An exposed tryptophan, set on a β-strand with arginines on either side, was the most distinctive residue of the binding site. The target was a PemK/MazF family toxin from a type II toxin-antitoxin system of Actinomycetes, and the binder was a miniprotein of 70 residues. All structures and binding outcomes described here were computed, and none was measured experimentally.

The target sequence was: MSEKQPRPWQVWWTDFDPQVGHEQAGLRPAVIVSTSFECALPNGLIIVVPCTTTDRELPYQPQLSSLNRTTFAMCDHVKSISQQRLRRPHRARLTPDEINKIKFVLRGIIDIN

The starting binder sequence was: GEPKEVEIEPDEFWAQDYNLNFYEVDGKLHAKITIKDPNLSPEERRLALEEAREYADIMAEIYAERKAAQ

Computed backbone of the complex, before any changes:
Amino acid sequence: MSEKQPRPWQVWWTDFDPQVGHEQAGLRPAVIVSTSFECALPNGLIIVVPCTTTDRELPYQPQLSSLNRTTFAMCDHVKSISQQRLRRPHRARLTPDEINKIKFVLRGIIDIN
Amino acid sequence: GEPKEVEIEPDEFWAQDYNLNFYEVDGKLHAKITIKDPNLSPEERRLALEEAREYADIMAEIYAERKAAQ
């Protein structure tokens, strides 16, 4: 059974290759941070935060424990991508605390009210 | 046919906890997976292997797509 549509706060295995410059590369989990409205737009785009297993001890890369291993959400790498880069939904479900950690960090990075 | 080792540059950030040795048999990419951390509990090890298998399966799909596009 295939996943039809990404939804906010799901985690998806995402192919970030090919990339340009210092962009985060490779196949990795990414957290969907788009609203349901944006996920459903016919433009085929989606906003994600890629994950890493490398602990850089940065406050803008909060730790997540809900994946099968300790990971870190690279909020400073938040980006819009093609939905075609989404390969497969990850089994993990982020907890409300993890979602709130990511929201808190993103509010500190993105100049919005 | 005979297995042929394939040098695939795994994403340095995601593959750090796995030893993934990719090889090709009859045009299909396969992976031999071992977990680096010897101190995982049996459940932790099972979950890590499950994730590594999923990662390797998706990498094999990408490999096949890119090879077909050449």

In the starting model, the binder's first helix laid E51, E54, Y55 and I58 against that tryptophan, target W13, while its glutamates paired with target R69, R87, R88 and R91. A binder loop placed W14 between target W13, P29 and neighbouring residues. Each design was made from the baseline, meaning the best binder so far, initially the starting sequence.

The predicted effect of E51P on binding, judged against the baseline, was a large reduction. The glutamate had rested against target W13, N68 and R69 and formed a salt bridge with the arginine, whereas the mutant could not be placed reliably. Proline lacks both the charge and the amide hydrogen that a helix uses, so either loss may have contributed.

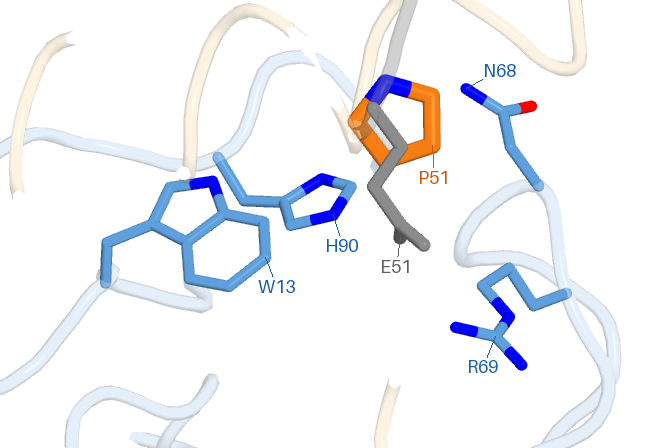
E51P near target W13, N68, R69 and H90, with the old side chain in gray, the new one in orange and target residues in blue. Each close-up shows one of several predicted models, with close polar atoms joined by dashes; the description keeps to bonds found in a majority of the models.

Modelling suggested that, with E50P and R66Q, the binder lost affinity. P50 only grazed target R91, formerly its salt-bridge partner, and Q66 gave up the pairing with target D15. The bridge from binder E51 to target R69 also disappeared. Lost charge pairing and helix distortion were both plausible causes.

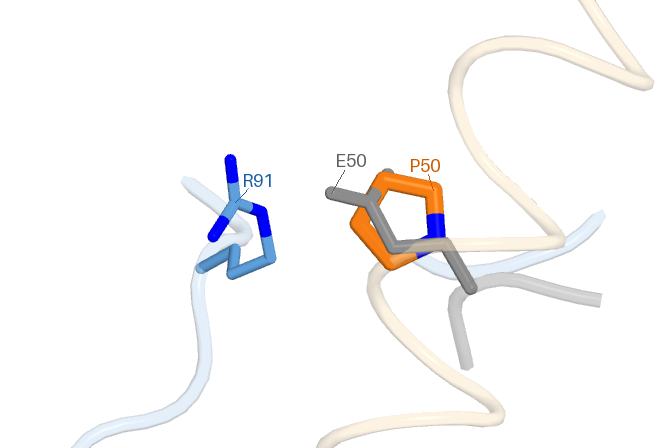
E50P beside target R91.

Per the model, binding after D11L, E51Y and I62E moved sharply downward. The original residues had contacted target G26 and R28, the area around target W13, and target D15, respectively. No dependable pose emerged, but removing acids from beside arginines while adding one beside an aspartate probably spoiled the charge match.

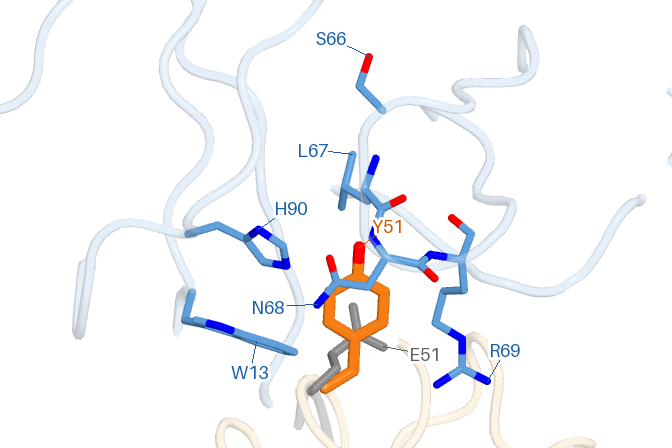
E51Y laid onto the earlier pose, near target W13, N68 and R69.

The computed effect of Y18D was roughly neutral. The tyrosine had leaned on target R69 and hydrogen-bonded to it, while the aspartate made no lasting contact. Binder E12 gained salt bridges to target R28 and R56, so the tyrosine's contribution was apparently either minor or offset.

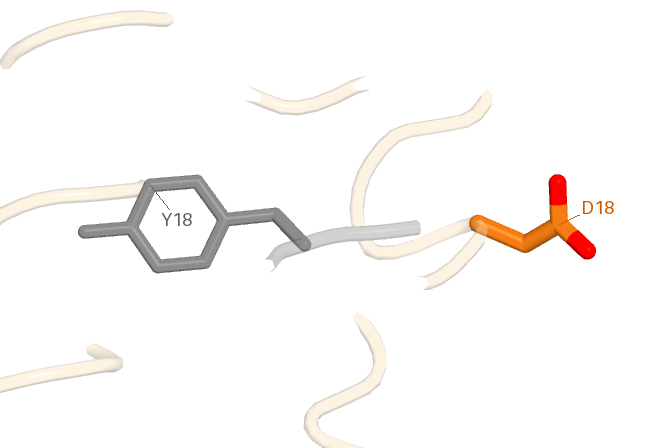
Y18D, with the old binder laid onto the new pose and no target residue close enough to draw.

Modelling indicated that the binder retained its affinity upon Q16R. The glutamine had only brushed target T53 and T54, and the arginine settled against T53 and hydrogen-bonded to its backbone. It also brought positive charge near target R69, which may have cancelled the benefit.

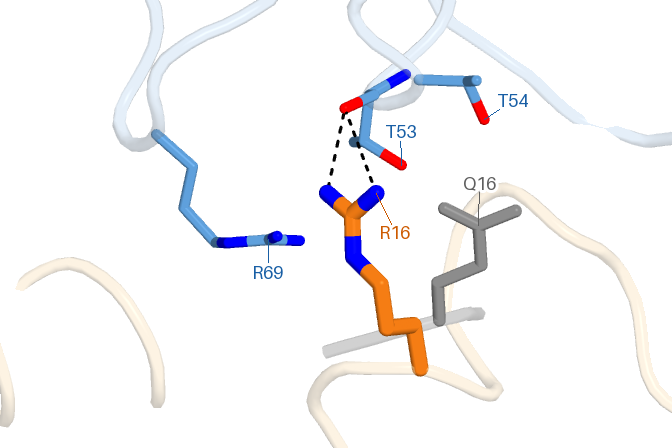
Q16R with target T53, T54 and R69.

Predicted binding after Y55L, I58L and I62Y fell steeply, and the starting sequence remained the baseline. Binder Y55 and I58 had covered target W13 and L27, with I62 lying against target D15. The mutant had no credible bound arrangement, suggesting that side-chain shape mattered here as well as hydrophobicity, though no single mutation could be blamed.

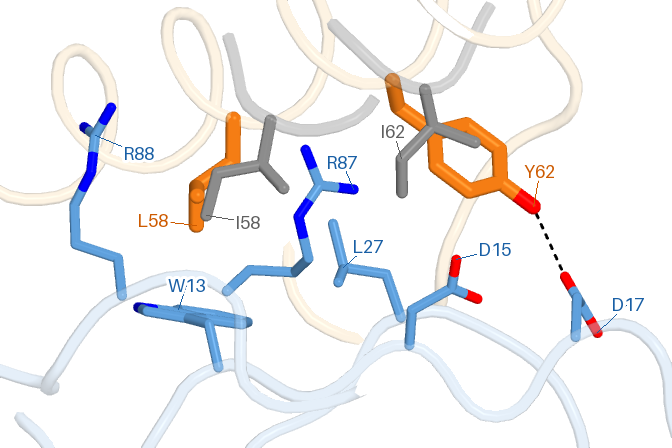
I58L and I62Y among target W13, D15, L27, R87 and R88.

The predicted effect of E9K with F13D was an improvement, and this design became the baseline. Position 9 made no persistent contact before or after. Binder F13 had offered only a backbone hydrogen bond to target T53; D13 kept it, formed a salt bridge with target R28 and hydrogen-bonded to target T52, T53 and T54. A small carboxylate suits such a cluster of donors, making F13D the likelier contributor, although it was not tested alone.

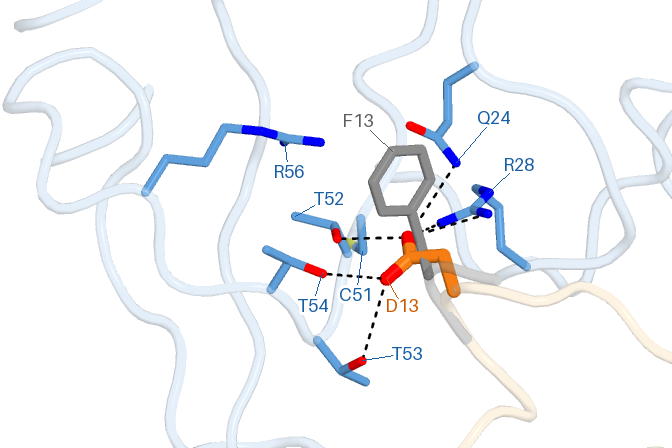
F13D with target R28, T52, T53, T54 and R56.

Modelling suggested that, upon E61P, the binder lost much of its affinity. Salt bridges to target R87 and R88 vanished, and the proline supplied nothing in their place. Binder D11 and D13, far away in sequence, also lost contacts, as might happen if a distorted helix shifted the whole binder.

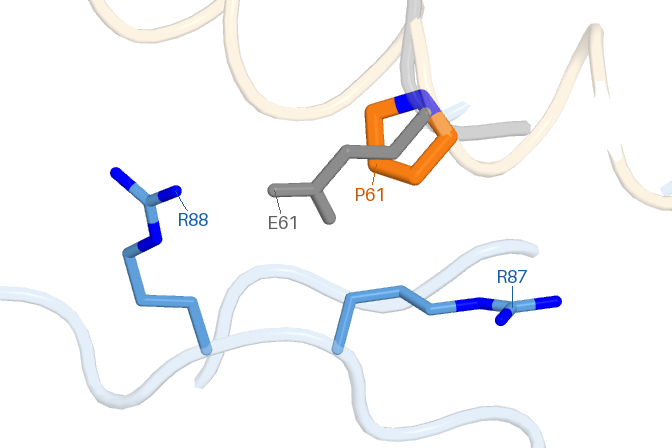
E61P beside target R87 and R88.

In the model, binding declined after E51M and E54Y. M51 touched target N68 but no longer met W13 or paired with R69. Y54 stayed against target W13, reached R88 and R91, and traded the hydrogen bond with W13 for one to the backbone of target P89. Binder D11 and D13 lost their bridges to target R28, although E12 acquired one. The added packing seemingly did not repay the lost charge pairs.

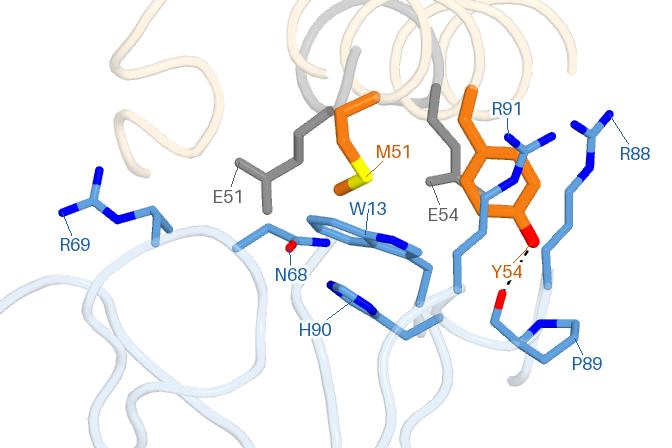
E54Y and E51M among target W13, N68, R69, R88, P89 and R91.

The computed effect of W14F with R66D was a large reduction in binding. Binder W14 had nestled among target W13, R28, P29, C51 and T71, and binder R66 had paired with target D15. The mutant could not be positioned with confidence. A smaller ring may have underfilled the pocket, and the new aspartate may have repelled target D15.

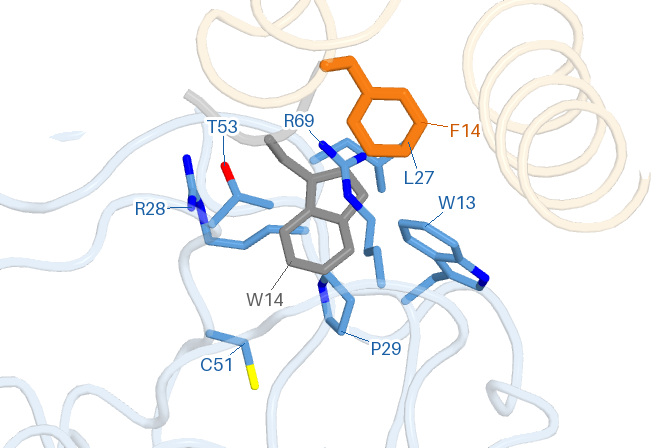
W14F laid onto the earlier pose, among target W13, R28, P29 and C51.

The binder was predicted to keep about the same affinity upon L47A, which was not carried forward. The leucine had scarcely reached target N68, whereas the alanine sat against it and made a hydrogen bond through its own backbone. A large side chain therefore appeared unnecessary here.

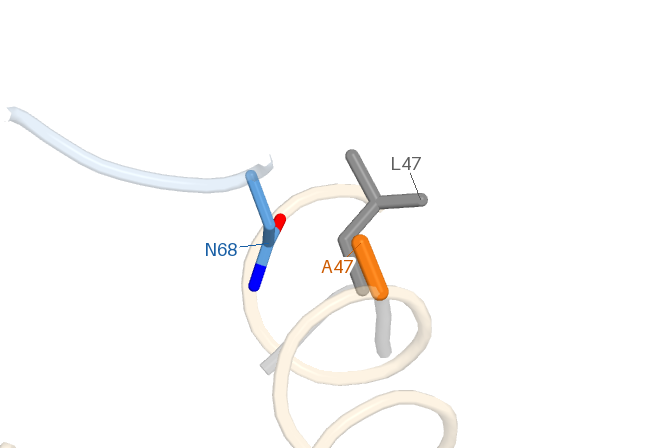
L47A beside target N68.

Modelled binding after E50G and E51H dropped far below the baseline. The salt bridges to target R91 and R69 were both lost, although H51 still lay against target W13, and the binder loop rearranged its contacts with target R28. Touching the tryptophan was apparently insufficient without the charges, and glycine may also have loosened the helix.

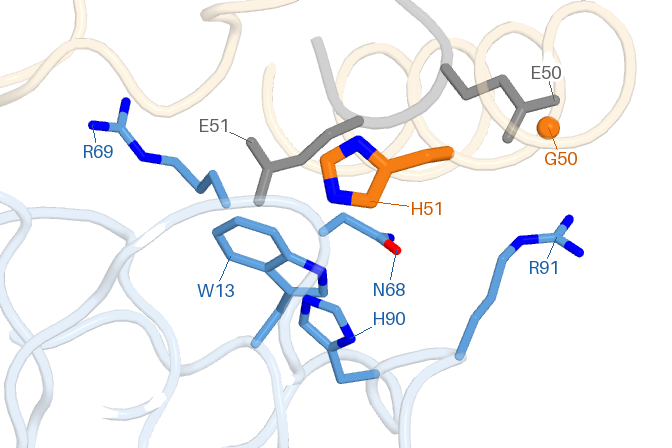
E51H and E50G near target W13, N68, R69 and R91.

The expected effect of E54D with E65D on binding was about neutral, and the baseline stood. D54 left target W13 and paired with target R91 instead, while D65 preserved the bridge to target R87. Shorter acids seemed acceptable at these positions, perhaps because flexible arginines could still reach them.

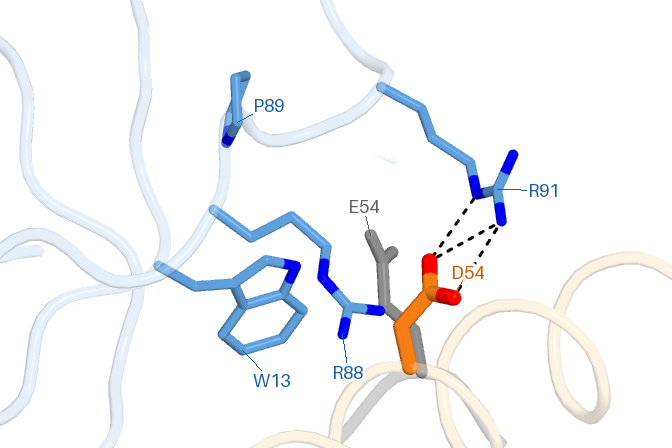
E54D with target W13, R88, P89 and R91.

Modelling pointed to a large loss of affinity upon I62F and E65A. The phenylalanine lay against target R87 rather than D15, and the alanine could not maintain the salt bridge to R87. Binder I58 also lost touch with that arginine. The bulky ring may have disturbed the local packing just as the arginine lost an acidic partner.

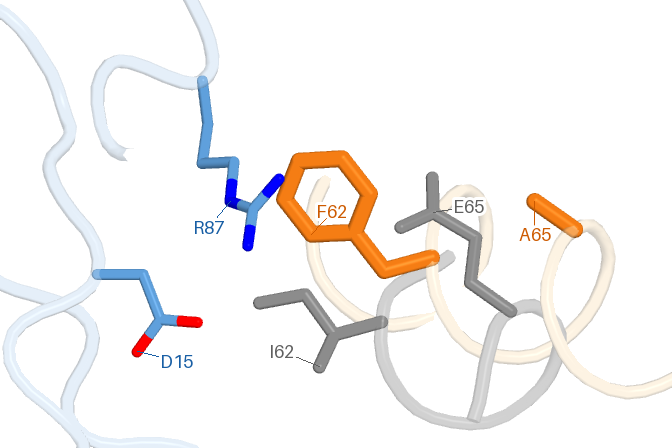
I62F and E65A beside target D15 and R87.

Per the model, binding after A15V moved upward, and the mutation joined the baseline. Neither residue made sustained contact with the target, so direct contacts did not explain the gain. Elsewhere, binder K9 and D13 formed backbone-to-backbone hydrogen bonds with target E23 and T53, respectively, while some other contacts of binder D13 and Y18 lapsed. The β-branched valine may have restricted the loop to a favourable shape.

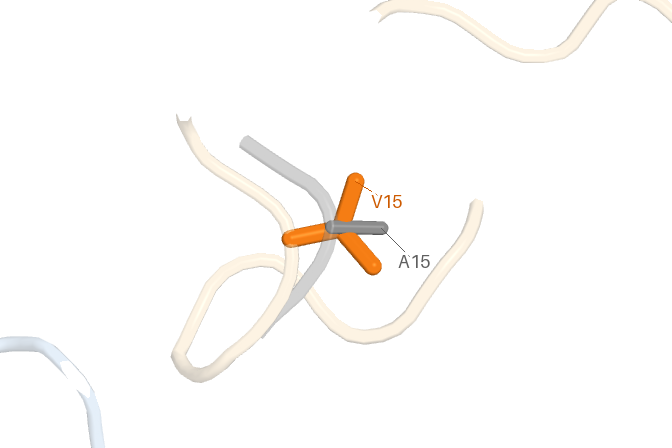
A15V, with no target residue near enough to be shown.

The predicted effect of E12P, D17P and K28E was an improvement, and all three entered the baseline. Binder P17 exchanged a salt bridge with target R69 for packing against it, P12 lightly touched target T54, and binder position 28 stayed out of the interface. The backbone of binder V15 now bonded to target T53 and R69, and binder I8 met target A25, although D13 lost its bridge to target R28. The prolines plausibly stiffened the loop, but the separate contributions were unresolved.

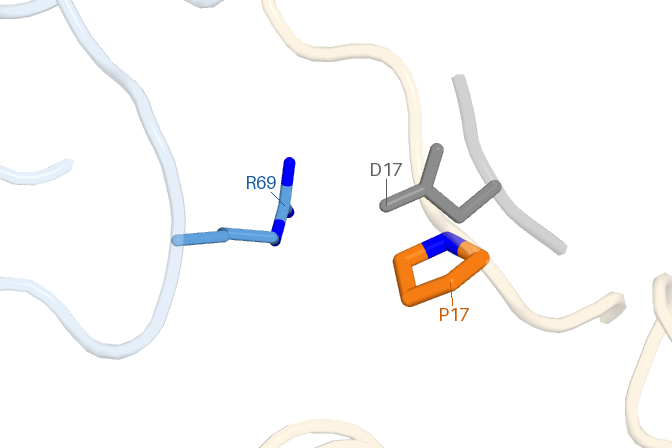
Binder mutation D17P beside target R69.

Modelling suggested that, with E51Y, I62E and E65Q, the binder suffered a large loss of affinity. The replaced glutamates had paired with target R69 and R87, and the isoleucine had fitted against target D15 and R87. No reliable complex was obtained, as in the earlier design containing E51Y and I62E, and mismatched charge was again a reasonable explanation.

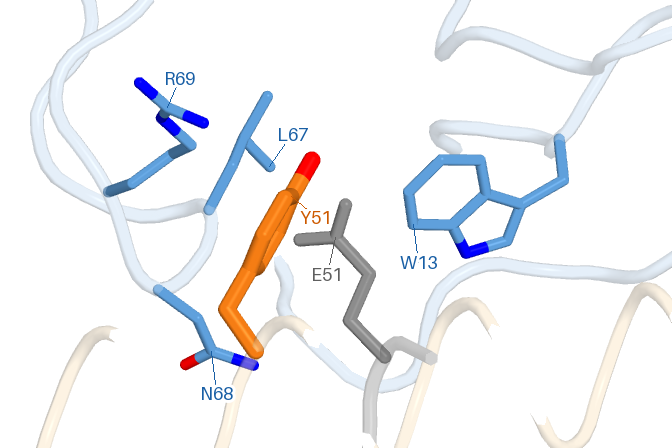
E51Y near target W13, L67, N68 and R69.

Computed binding after W14H and E51Q fell sharply. H14 still touched target W13, R28 and P29 but no longer reached the rest of the pocket. Q51 stayed against target W13 without the salt bridge to R69, and backbone hydrogen bonds from binder K9 and D13 were lost. Both the smaller ring and the missing charge could have contributed.

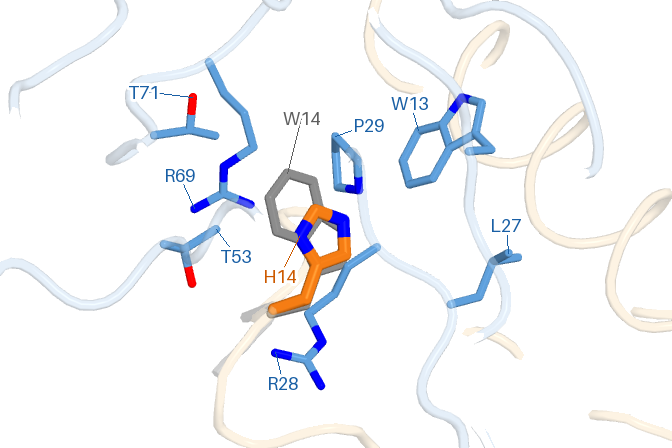
W14H among target W13, R28, P29, T53 and T71.

The predicted effect of W14E on binding was a reduction, so the baseline was kept. The glutamate paired with target R28 and hydrogen-bonded to T52 and T53, but abandoned target W13, P29, C51, R69 and T71. Binder I8 and K9 also lost contacts with the target loop around A25. Polar bonds apparently replaced only part of what the broad indole ring had provided.

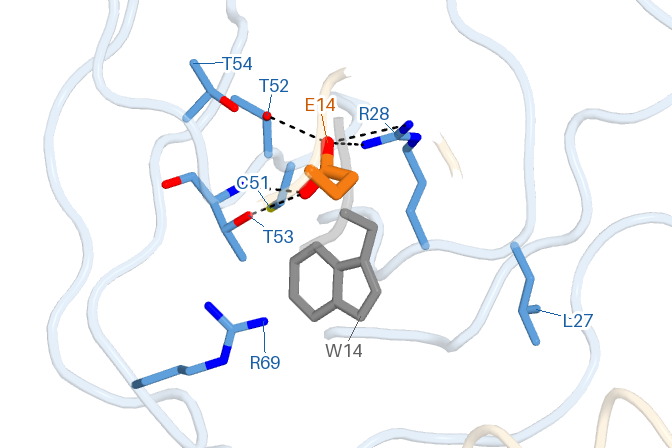
W14E with target R28, C51, T52 and T53.

The best design overall thus combined E9K, E12P, F13D, A15V, D17P and K28E. It was predicted to bind far better than the starting binder, and its interface was modelled with confidence.

Its sequence was: GEPKEVEIKPDPDWVQPYNLNFYEVDGELHAKITIKDPNLSPEERRLALEEAREYADIMAEIYAERKAAQ

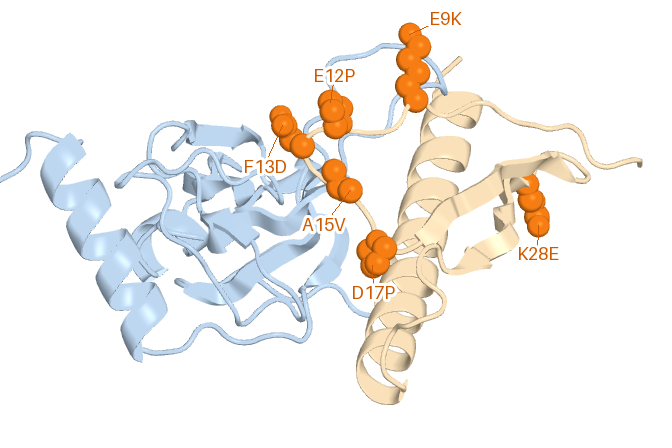
The final complex, with the target in pale blue, the binder in pale orange and side chains that differ from the start as orange spheres.

Taken together, the predictions favoured a hydrophobic centre bordered by matched charges. Binder W14 filled the pocket beside target W13 and P29, and every design that replaced it fared worse. Binder Y55 and I58 covered target W13 and L27, with I62 alongside, although these three were changed only in combinations. Around them, the preferred helix presented acids at positions 50, 51, 61 and 65 to target R91, R69, R88 and R87, respectively, and an arginine at position 66 to target D15 and D17. No design lacking binder E51 matched its baseline, whereas shorter acids at 54 and 65 and the substitutions at 16, 18 and 47 were tolerated.

Every predicted gain involved the loop around binder W14. There the models favoured a small acid at position 13, facing the target's threonines and arginines, with valine at 15 and prolines at 12 and 17, probably to hold the backbone ready for hydrogen bonding; of these, only the valine was tested alone. They disfavoured proline in the interface helix, smaller residues in place of W14, loss of the helix's charge pairs, and combinations that put an aromatic or acidic side chain at position 62.